Q: How can a small antibody domain hold a patch that is greasy in the middle and charged around the rim, with acids and bases side by side? The target is the PAS domain-containing protein from Oceanibaculum, and the binder is a nanobody.
Target sequence: MTGLPTDGQVIDPEPSLLAPALQPLLAYWKSRGSDERLPARADIDPLDIPRLLPFLYLVDVERQSGGTAPYRFRYRLVGTGIVERNGGDPTGHYLDDFENRPFHETIVADYTRCAMEKLPVAASRRFMDSSGRHWPYQRLVLPLSENGLDVNMLLGGNAFGDKPEPRGRRGR
Starting nanobody: QVQLQESGGGLVQAGGSLRLSCVASGRTISTDAVVWFRQAPGKERKFVAAILGSSTDYAESVKGRFTISRDNAKNTVHLQMNSLKPEDTAVYYCHSVDAYTAEDYWGKGTQVTVSS

Predicted starting complex, target first:
């Protein structure tokens, strides 16, 4: 008996394990902080890495007291490569607004882990395009902090695969 | 063959206005991330303005004076430059990044000279 399909896996955020497009993003983020202090939003200028702009996003992290989740996430800036593949621009929306989209739970998990652990999170994931095809991609999520301690924003980057995953066929 | 061509540069008095255009041929740039940079003589290239999806961003030195926009019918990105200052004198380059392949393209630049 086989289990349900999974949405990929978390990977170690090591330069050699990241897609080539994400390696400079991790290096840039590291250069803006230290082992002792997370970068602030003001330390990050996405235009220092202009070739990555279509694949970057910024997410506000709002802490919640009570309820079922410790955080809410709101998209502040989303690159055109993500908008085109998403089939819409989520800028200004909360991640909650997309709770019925495929793979929503793994996005919530990756952002939550990044905010809570205050460390980079990398994962191999999937997205569904407007025609219903699934595509592989890597996600790198990086914590930012105004006070050096509490995460208040995430800097994300996606590296998209070149080919869609095969569609399912009749069972065998 | 893909080409980006900037135009609209020239000589202008301080306080004046210019409108730069970056037109693409050989491909459509309507979904690209497009950035204007500028380079003054003997200086490094510096960011001016970017347009990404529904988002725009500006260097602090040009906020409120410059506006970036897209005209997809003409396959063109514009930079409206108002209240020009001598320190805006530079060669202005457009840079476009394909949203799917991450291939990038540079224009050859257009000179802007602001006299006092």
């Amino acid at each position: 008996m086989t289990g349900l399909p999974t949405d990929g896996q978390v990977i170690d955020p090591e330069p050699s394990l990241l897609a080539p497009a994400l390696q400079p993003l991790l290096a840039y983020w590291k250069s803006r902080g230290s082992d002792e202090r997370l970068p602030a939003r003001a330390d990050i200028d996405p235009l220092d890495i202009p070739r990555l702009l279509p694949f970057l996003y910024l997410v506000d992290v709002e802490r919640q007291s009570g309820g079922t989740a410790p955080y809410r996430f709101r998209y502040r800036l989303v690159g055109t490569g993500i908008v085109e593949r998403n089939g819409g621009d989520p800028t200004g929306h909360y991640l909650d607004d997309f709770e019925n989209r495929p793979f929503h739970e793994t996005i919530v998990a990756d952002y939550t882990r990044c905010a809570m652990e205050k460390l980079p999170v990398a994962a191999s994931r999937r997205f569904m395009d407007s025609s219903g095809r699934h595509w592989p991609y890597q996600r790198l999520v990086l914590p930012l902090s105004e006070n050096g301690l509490d995460v208040n924003m995430l800097l994300g980057g996606n590296a998209f695969g070149d080919k869609p995953e095969p569609r399912g066929r009749r069972g065998r | 063959q893909v080409q980006l061509q900037e135009s609209g540069g020239g000589l202008v008095q301080a306080g004046g206005s210019l409108r730069l255009s970056c037109v693409a041929s050989g491909r459509t740039i309507s979904t690209d991330a497009v950035v204007w940079f500028r380079q003054a003589p003997g200086k490094e290239r510096k960011f001016v303005a970017a347009i990404l999806g529904s988002s725009t961003d500006y260097a602090e030195s040009v906020k409120g004076r410059f506006t970036i926009s897209r005209d997809n019918a003409k396959n063109t990105v514009h930079l409206q430059m108002n209240s020009l200052k001598p320190e805006d004198t530079a060669v202005y380059y457009c840079h476009s990044v394909d949203a799917y392949t991450a291939e990038d393209y540079w224009g050859k630049g257009t000179q802007v000279t602001v006299s006092s």

A: The greasy part needs close-fitting nonpolar side chains, and the rim needs partners that suit both signs of charge. On the target, Pro46, Leu47, Pro50, Leu53, Pro54 and Phe55 supply the nonpolar surface, with Leu77 and Val83 nearby. Arg51, Glu84, Arg85 and Asp89 supply the charge. The starting nanobody, numbered sequentially along its chain, covers the middle with Ala33, Phe37, Phe47, Ala50, Leu52, His95 and Val97. At the rim, its Ser54 hydrogen-bonds to target Asp89, its Tyr100 to Glu84, and its Asp104 forms a salt bridge with Arg51. Structures and binding verdicts alike are computed, the verdicts resting on how good each predicted interface looks; nothing here is measured.

Q: Begin in CDR1, with A33V. What does the old residue do, and how does the mutant fare?

A: Binder Ala33 is a small side chain resting against target Pro54. The mutant is predicted to bind worse than the starting design, which remains the running best. The model gives no dependable placement for Val33, so its contacts can't be read. A likely reason is size: valine is bulkier, and the surface around Pro54 may not accommodate it with the neighbours as they stand.

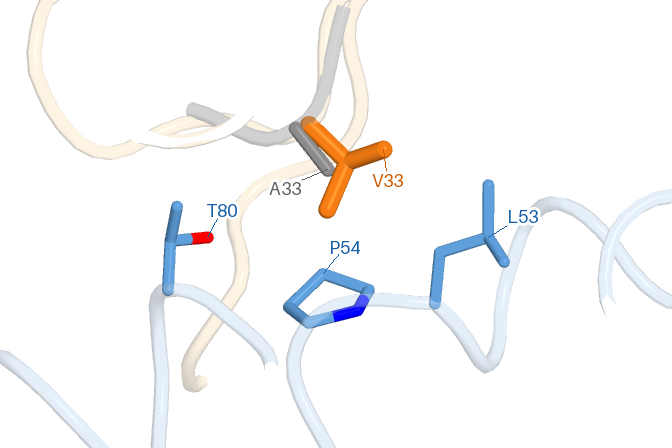
A33V near target Leu53, Pro54 and Thr80, laid onto the earlier pose, with the old side chain gray, the new one orange and the target blue. Throughout, dashed lines are the polar contacts of just the one model drawn; the text counts only contacts that most of the models share.

Q: Now CDR3, with two substitutions together: A99V and Y100W.

A: Ala99 sits against target Thr80, and its backbone hydrogen-bonds to Arg85. Tyr100 hydrogen-bonds to Glu84, lies against Glu84 and Arg85, and adds a backbone hydrogen bond to Arg85. The double mutant comes out behind in the prediction, and the running best is unchanged. Neither new residue is placed reliably. Tryptophan keeps an aromatic ring but lacks tyrosine's hydroxyl, which may matter beside Glu84, though A99V could share the blame.

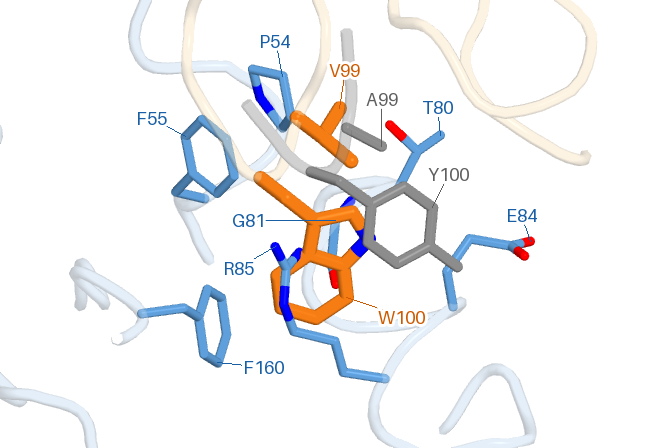
A99V and Y100W, laid onto the earlier pose, near target Thr80, Glu84 and Arg85.

Q: What about Y100Q alone?

A: This replaces the same tyrosine, with its hydrogen bond to target Glu84 and its contact with Arg85. By the model, the mutant is less likely to bind, so the running best stands. Gln100 has no trustworthy position in the prediction. Glutamine can still hydrogen-bond but has no ring, so the lost aromatic surface is a plausible cause.

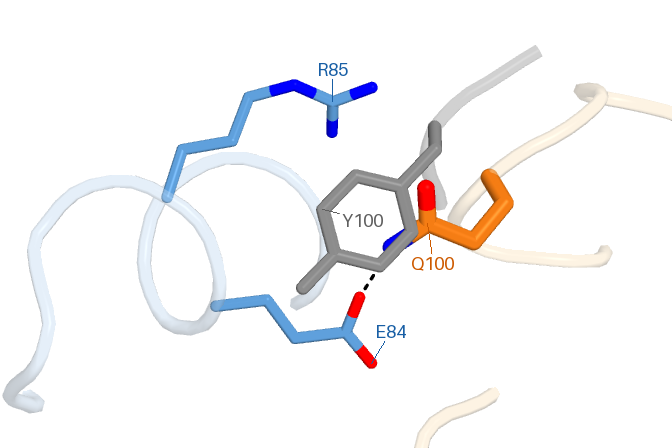
Y100Q beside target Glu84 and Arg85.

Q: And Y100K, which puts a positive charge next to Glu84?

A: Tyr100 touches an acid and a base at once, Glu84 and Arg85 on the target. The lysine is predicted to weaken binding, and the running best is kept. The model doesn't settle where Lys100 goes. Its charge could suit Glu84, but Arg85 is also positive and would probably repel it, and the ring is gone as well.

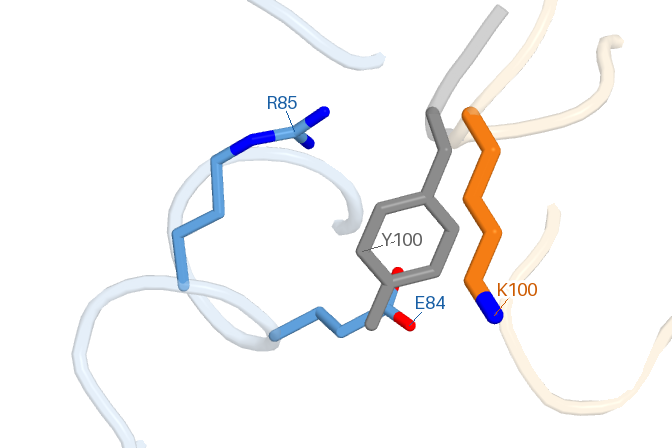
Y100K beside target Glu84 and Arg85.

Q: Two positions along the loop, consider A102I.

A: Ala102 rests against target Phe55, and its backbone hydrogen-bonds to Arg51. The substitution is predicted to destabilize the complex, leaving the running best as it was. Ile102 can't be placed with confidence. Isoleucine is nonpolar, as Phe55 might seem to invite, but it is much larger than alanine, and crowding is the likelier problem.

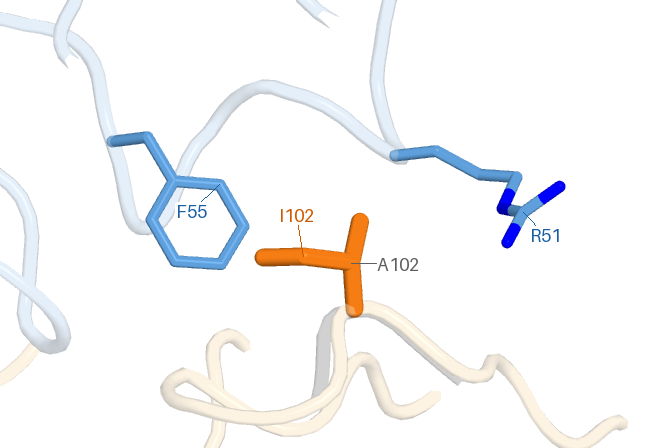
A102I, laid onto the earlier pose, near target Arg51 and Phe55.

Q: Suppose two arginines go in, T31R in CDR1 and S54R in CDR2. Both face acids on the target.

A: Thr31 touches target Glu84, and its backbone hydrogen-bonds to Thr80. Ser54 hydrogen-bonds to Asp89 through both its backbone and its side chain. The double mutant is predicted to bind worse, and the running best holds. No reliable contacts are available for either arginine. Opposite charge alone apparently isn't enough; two long side chains may not fit where small ones sat. Which substitution does more harm is unknown.

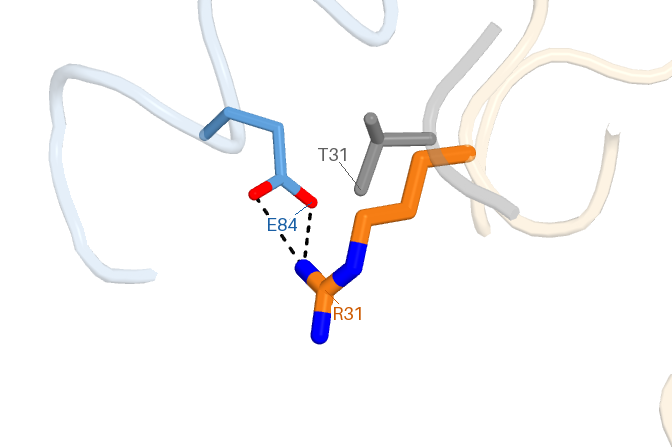
T31R near target Glu84.

Q: Next is another pair, A33S with D104E.

A: Ala33 sits against target Pro54, while Asp104 pairs with Arg51 in a salt bridge. The prediction shows essentially no change, so the running best isn't replaced. Ser33 still touches Pro54 and gains hydrogen bonds to Thr80 from both its backbone and its side chain. Glu104 keeps the salt bridge, as an acid of the same charge should. Ala102, however, loses its backbone hydrogen bond to Arg51, so gains and losses may roughly cancel.

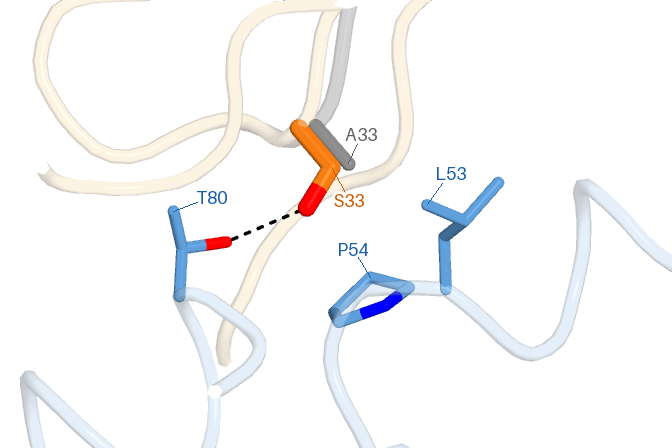
A33S near target Leu53, Pro54 and Thr80.

Q: In CDR2, how does G53R turn out?

A: Gly53 has no side chain to offer and only grazes target Thr80 and Asp89. The mutant comes out behind in the prediction, and the running best stays put. Arg53 gets no firm placement. Its charge would suit Asp89, so its length and bulk at a close approach are the likelier fault.

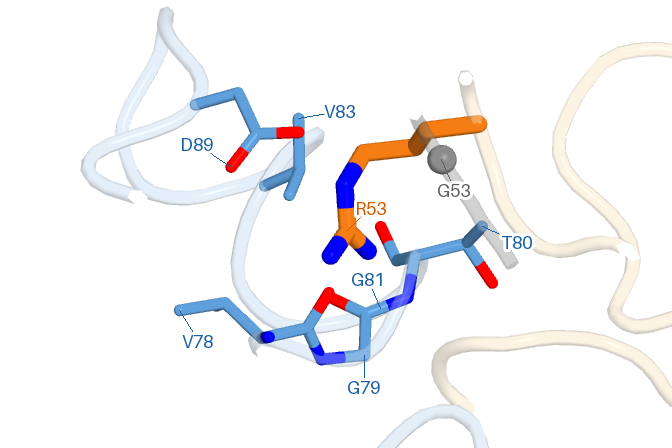
G53R, laid onto the earlier pose, near target Thr80, Val83 and Asp89.

Q: And L52Y together with G53K?

A: Leu52 rests against target Leu53 and Leu77, and Gly53 lightly meets Thr80 and Asp89. The pair is predicted to weaken binding, so neither substitution is carried forward. Both new residues lack a dependable pose. Each is larger and more polar than the residue it replaces, which probably suits this snug, partly greasy spot poorly, but the two effects can't be separated.

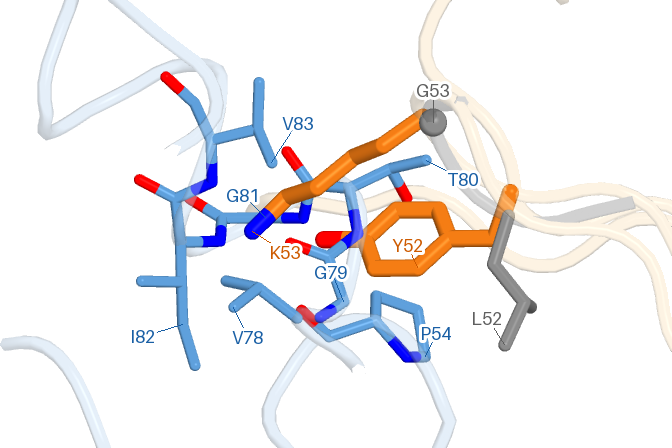
L52Y and G53K, laid onto the earlier pose, near target Pro54, Thr80 and Val83.

Q: Back in CDR3, take V97Q.

A: Val97 lies against target Pro54 and the side of Arg51. By the model, the glutamine mutant is less likely to bind, and the running best is retained. Where Gln97 sits is uncertain. Polarity offers a simple explanation: glutamine brings an amide to a place where valine meets nonpolar surface.

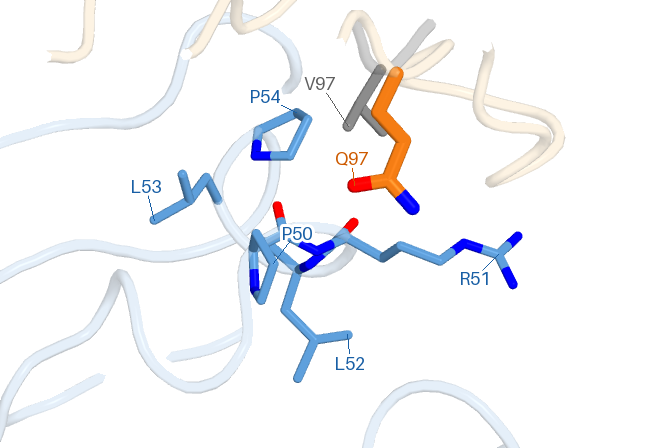
V97Q, laid onto the earlier pose, near target Pro50, Arg51 and Pro54.

Q: L52I is a gentler change, from one greasy residue to another. Does it matter?

A: Leu52 touches target Leu53 and Leu77. Even so, the mutant is predicted to bind worse, and the running best doesn't change. Ile52 isn't placed confidently. Leucine and isoleucine match in size and greasiness, so the difference presumably lies in shape, since isoleucine branches closer to the backbone.

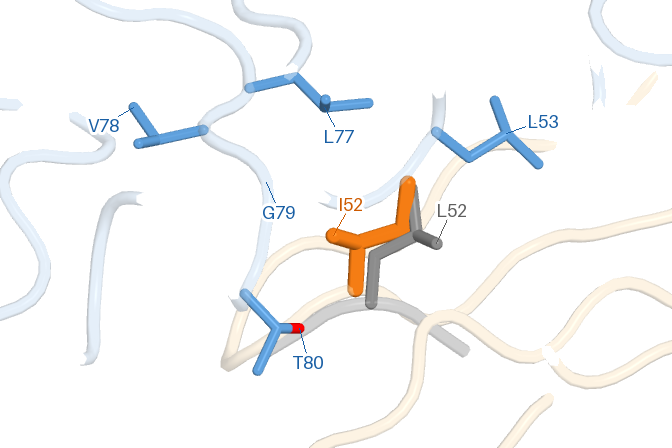
L52I near target Leu53, Leu77 and Thr80.

Q: What happens with G53A?

A: Gly53 only skims target Thr80 and Asp89. This mutant is predicted to bind better, and it becomes the running best, so Ala53 is carried forward. The new side chain touches Val83 and Asp89. One methyl group probably adds a little nonpolar contact without the bulk that arginine or lysine brings here.

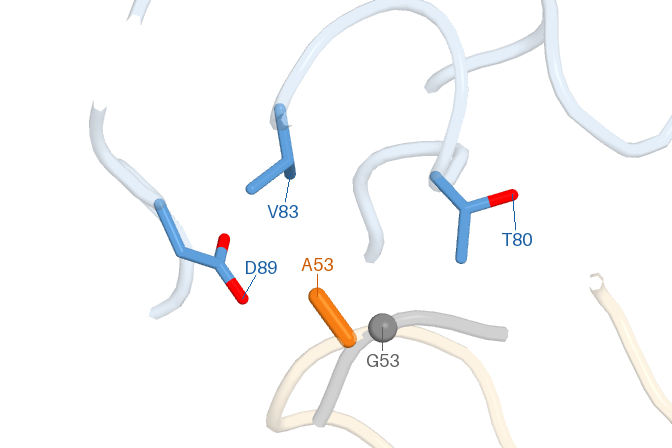
G53A near target Thr80, Val83 and Asp89.

Q: With Ala53 in place, try S55D.

A: Ser55 sits against target Thr91. The substitution is predicted to destabilize the complex by a wide margin, and the running best with Ala53 remains. Asp55 has no reliable position. A negative charge here probably sits badly with Asp89, the acid that neighbouring binder residue Ser54 already holds.

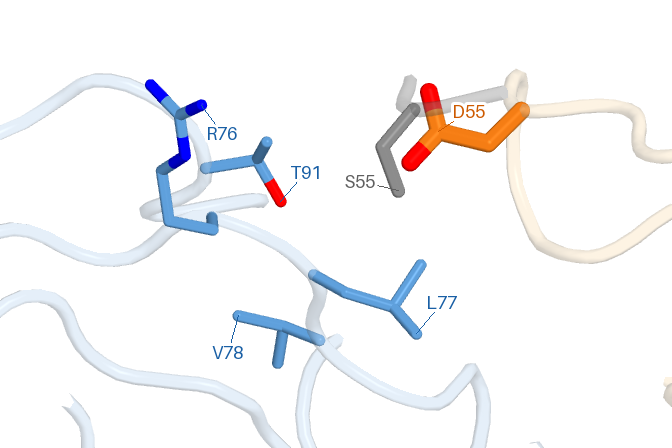
S55D near target Arg76, Val78 and Thr91.

Q: Then a CDR3 pair, Y100R and A102G.

A: Tyr100 hydrogen-bonds to target Glu84 and lies against Arg85; Ala102 touches Phe55, with a backbone hydrogen bond to Arg51. The double mutant comes out far behind in the prediction, so both original residues stay. Neither replacement is placed with confidence. Arginine loses the ring and sets a positive charge near Arg85, a likely cost, but the share owed to A102G is unknown.

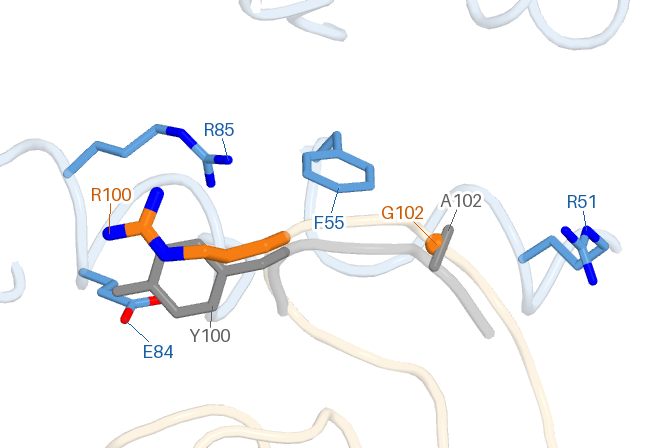
Y100R and A102G near target Arg51, Phe55, Glu84 and Arg85.

Q: Now A33V again, this time with H95I and on the background that has Ala53.

A: Ala33 rests against target Pro54, and His95 against Pro50. This mutant is far more likely to bind, by the model, and becomes the running best, with Val33 and Ile95 joining Ala53. Val33 reaches Leu53, Pro54 and Thr80. Ile95 itself makes only slight contact, with Leu47, while Phe47 now meets Leu47 and Val97 meets Pro50; Leu52 lets go of Leu77. More nonpolar cover over the greasy centre is the likely benefit. A33V alone fared worse on the earlier background, so the gain may depend on H95I, on Ala53 or on both.

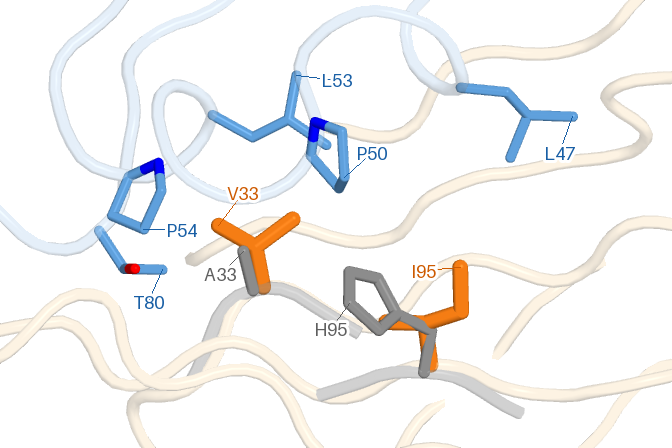
A33V and H95I near target Leu47, Pro50, Leu53, Pro54 and Thr80.

Q: Next, S55M with V97W, both larger side chains.

A: Ser55 touches target Thr91, and Val97 now sits against Pro50 and Pro54. The pair is predicted to weaken binding severely, and the running best is kept. The nanobody also settles in a different pose, with Met55 on Thr80 and Trp97 on Arg51 and Leu52. Added bulk may have forced the shift, though the culprit can't be singled out.

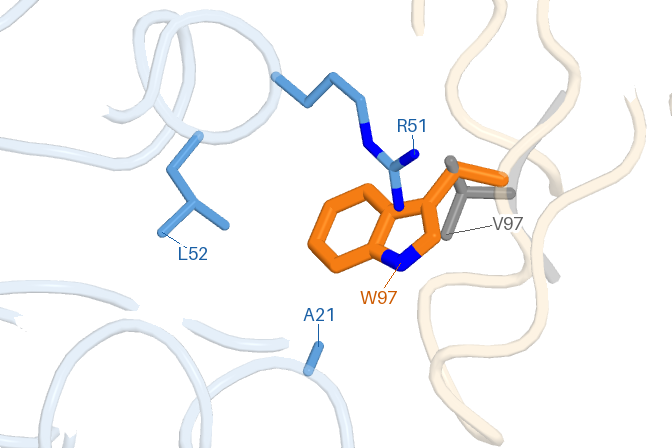
V97W near target Ala21, Arg51 and Leu52, with the old binder laid onto the new pose.

Q: And S54N with A102V?

A: Ser54 hydrogen-bonds to target Asp89 by backbone and side chain, and Ala102 rests against Arg51 and Phe55. The prediction puts this mutant far behind, so the running best stands. Asn54 keeps both kinds of hydrogen bond and touches Asp89 more closely, and Ser55 gains one to the backbone of Val78. But Val102 keeps only Phe55, Phe47 loses Leu47, and Ala99 loses its backbone hydrogen bond to Arg85. Valine's extra size may disturb the loop, but the pair leaves that unproven.

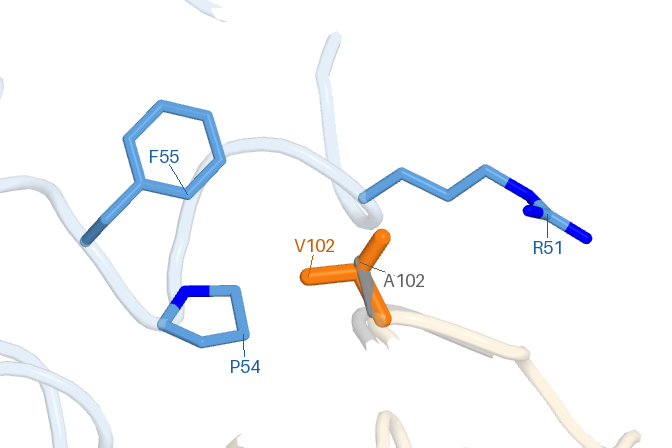
A102V near target Arg51, Pro54 and Phe55.

Q: Last, D32G in CDR1.

A: Asp32 makes only faint contact with target Thr80. Yet the mutant is predicted to bind far worse, and the running best survives. Gly32 has the same faint contact with Thr80, so the contacts don't explain the drop.

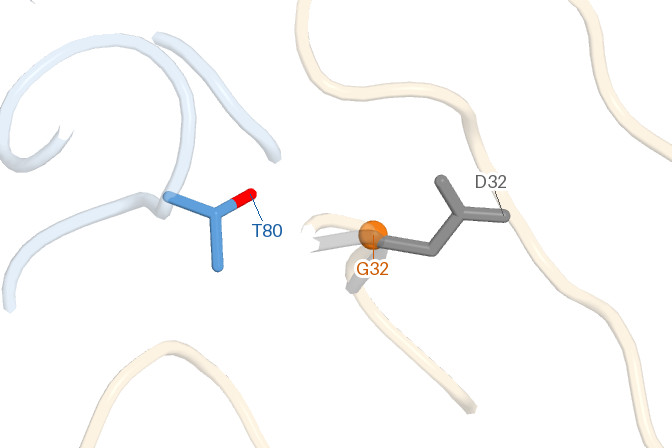
D32G near target Thr80.

Q: Which design is the overall best, then, and how does it hold the target?

A: It is the one carrying A33V, G53A and H95I, and by the model it is far more likely to bind than the starting design.
Final nanobody: QVQLQESGGGLVQAGGSLRLSCVASGRTISTDVVVWFRQAPGKERKFVAAILASSTDYAESVKGRFTISRDNAKNTVHLQMNSLKPEDTAVYYCISVDAYTAEDYWGKGTQVTVSS
In its confidently predicted interface, Phe37, Phe47, Val33 and Val97 cover the target's Pro46, Leu47, Pro50, Leu53 and Pro54, and Ala53 touches Val83. Around them, Ser54 holds Asp89, Tyr100 holds Glu84, Asp104 pairs with Arg51, and Asp57 pairs with Arg41.

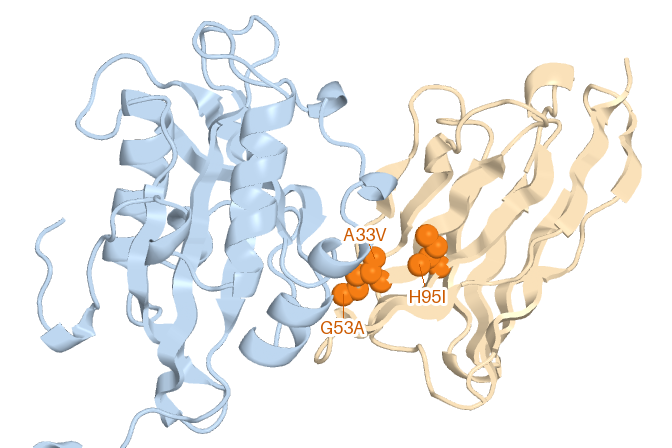
The whole final complex, target pale blue and nanobody pale orange, with the side chains changed from the start as orange spheres.

Q: What does this target want from a binder?

A: The predictions favor compact nonpolar side chains over the greasy centre. At 97, valine is preferred to glutamine, and also to tryptophan, though that came with S55M. At 52, leucine beats isoleucine. Valine at 33 is favored only alongside Ile95 and Ala53; alone on the starting design it falls behind.

Where the loops come close, small is safer. Alanine at 53 is favored over glycine and arginine, and lysine also fared badly there, paired with L52Y. Alanine at 102 outdoes isoleucine; valine and glycine lost there too, but only in pairs.

At the rim, tyrosine at 100 is the clearest preference: glutamine and lysine each do worse alone, and tryptophan and arginine do worse in pairs. It seems to take an aromatic ring with a hydroxyl to suit Glu84 and Arg85 together. An acid at 104 suits Arg51, with aspartate and glutamate both keeping the salt bridge. Serine serves at 54 against Asp89, and serine at 55 is strongly preferred to aspartate. Keep Asp32 too, although its role is unexplained.

What to avoid is bulk at 53 and 102, new negative charge at 55, and trusting opposite charge alone to pay for a long side chain.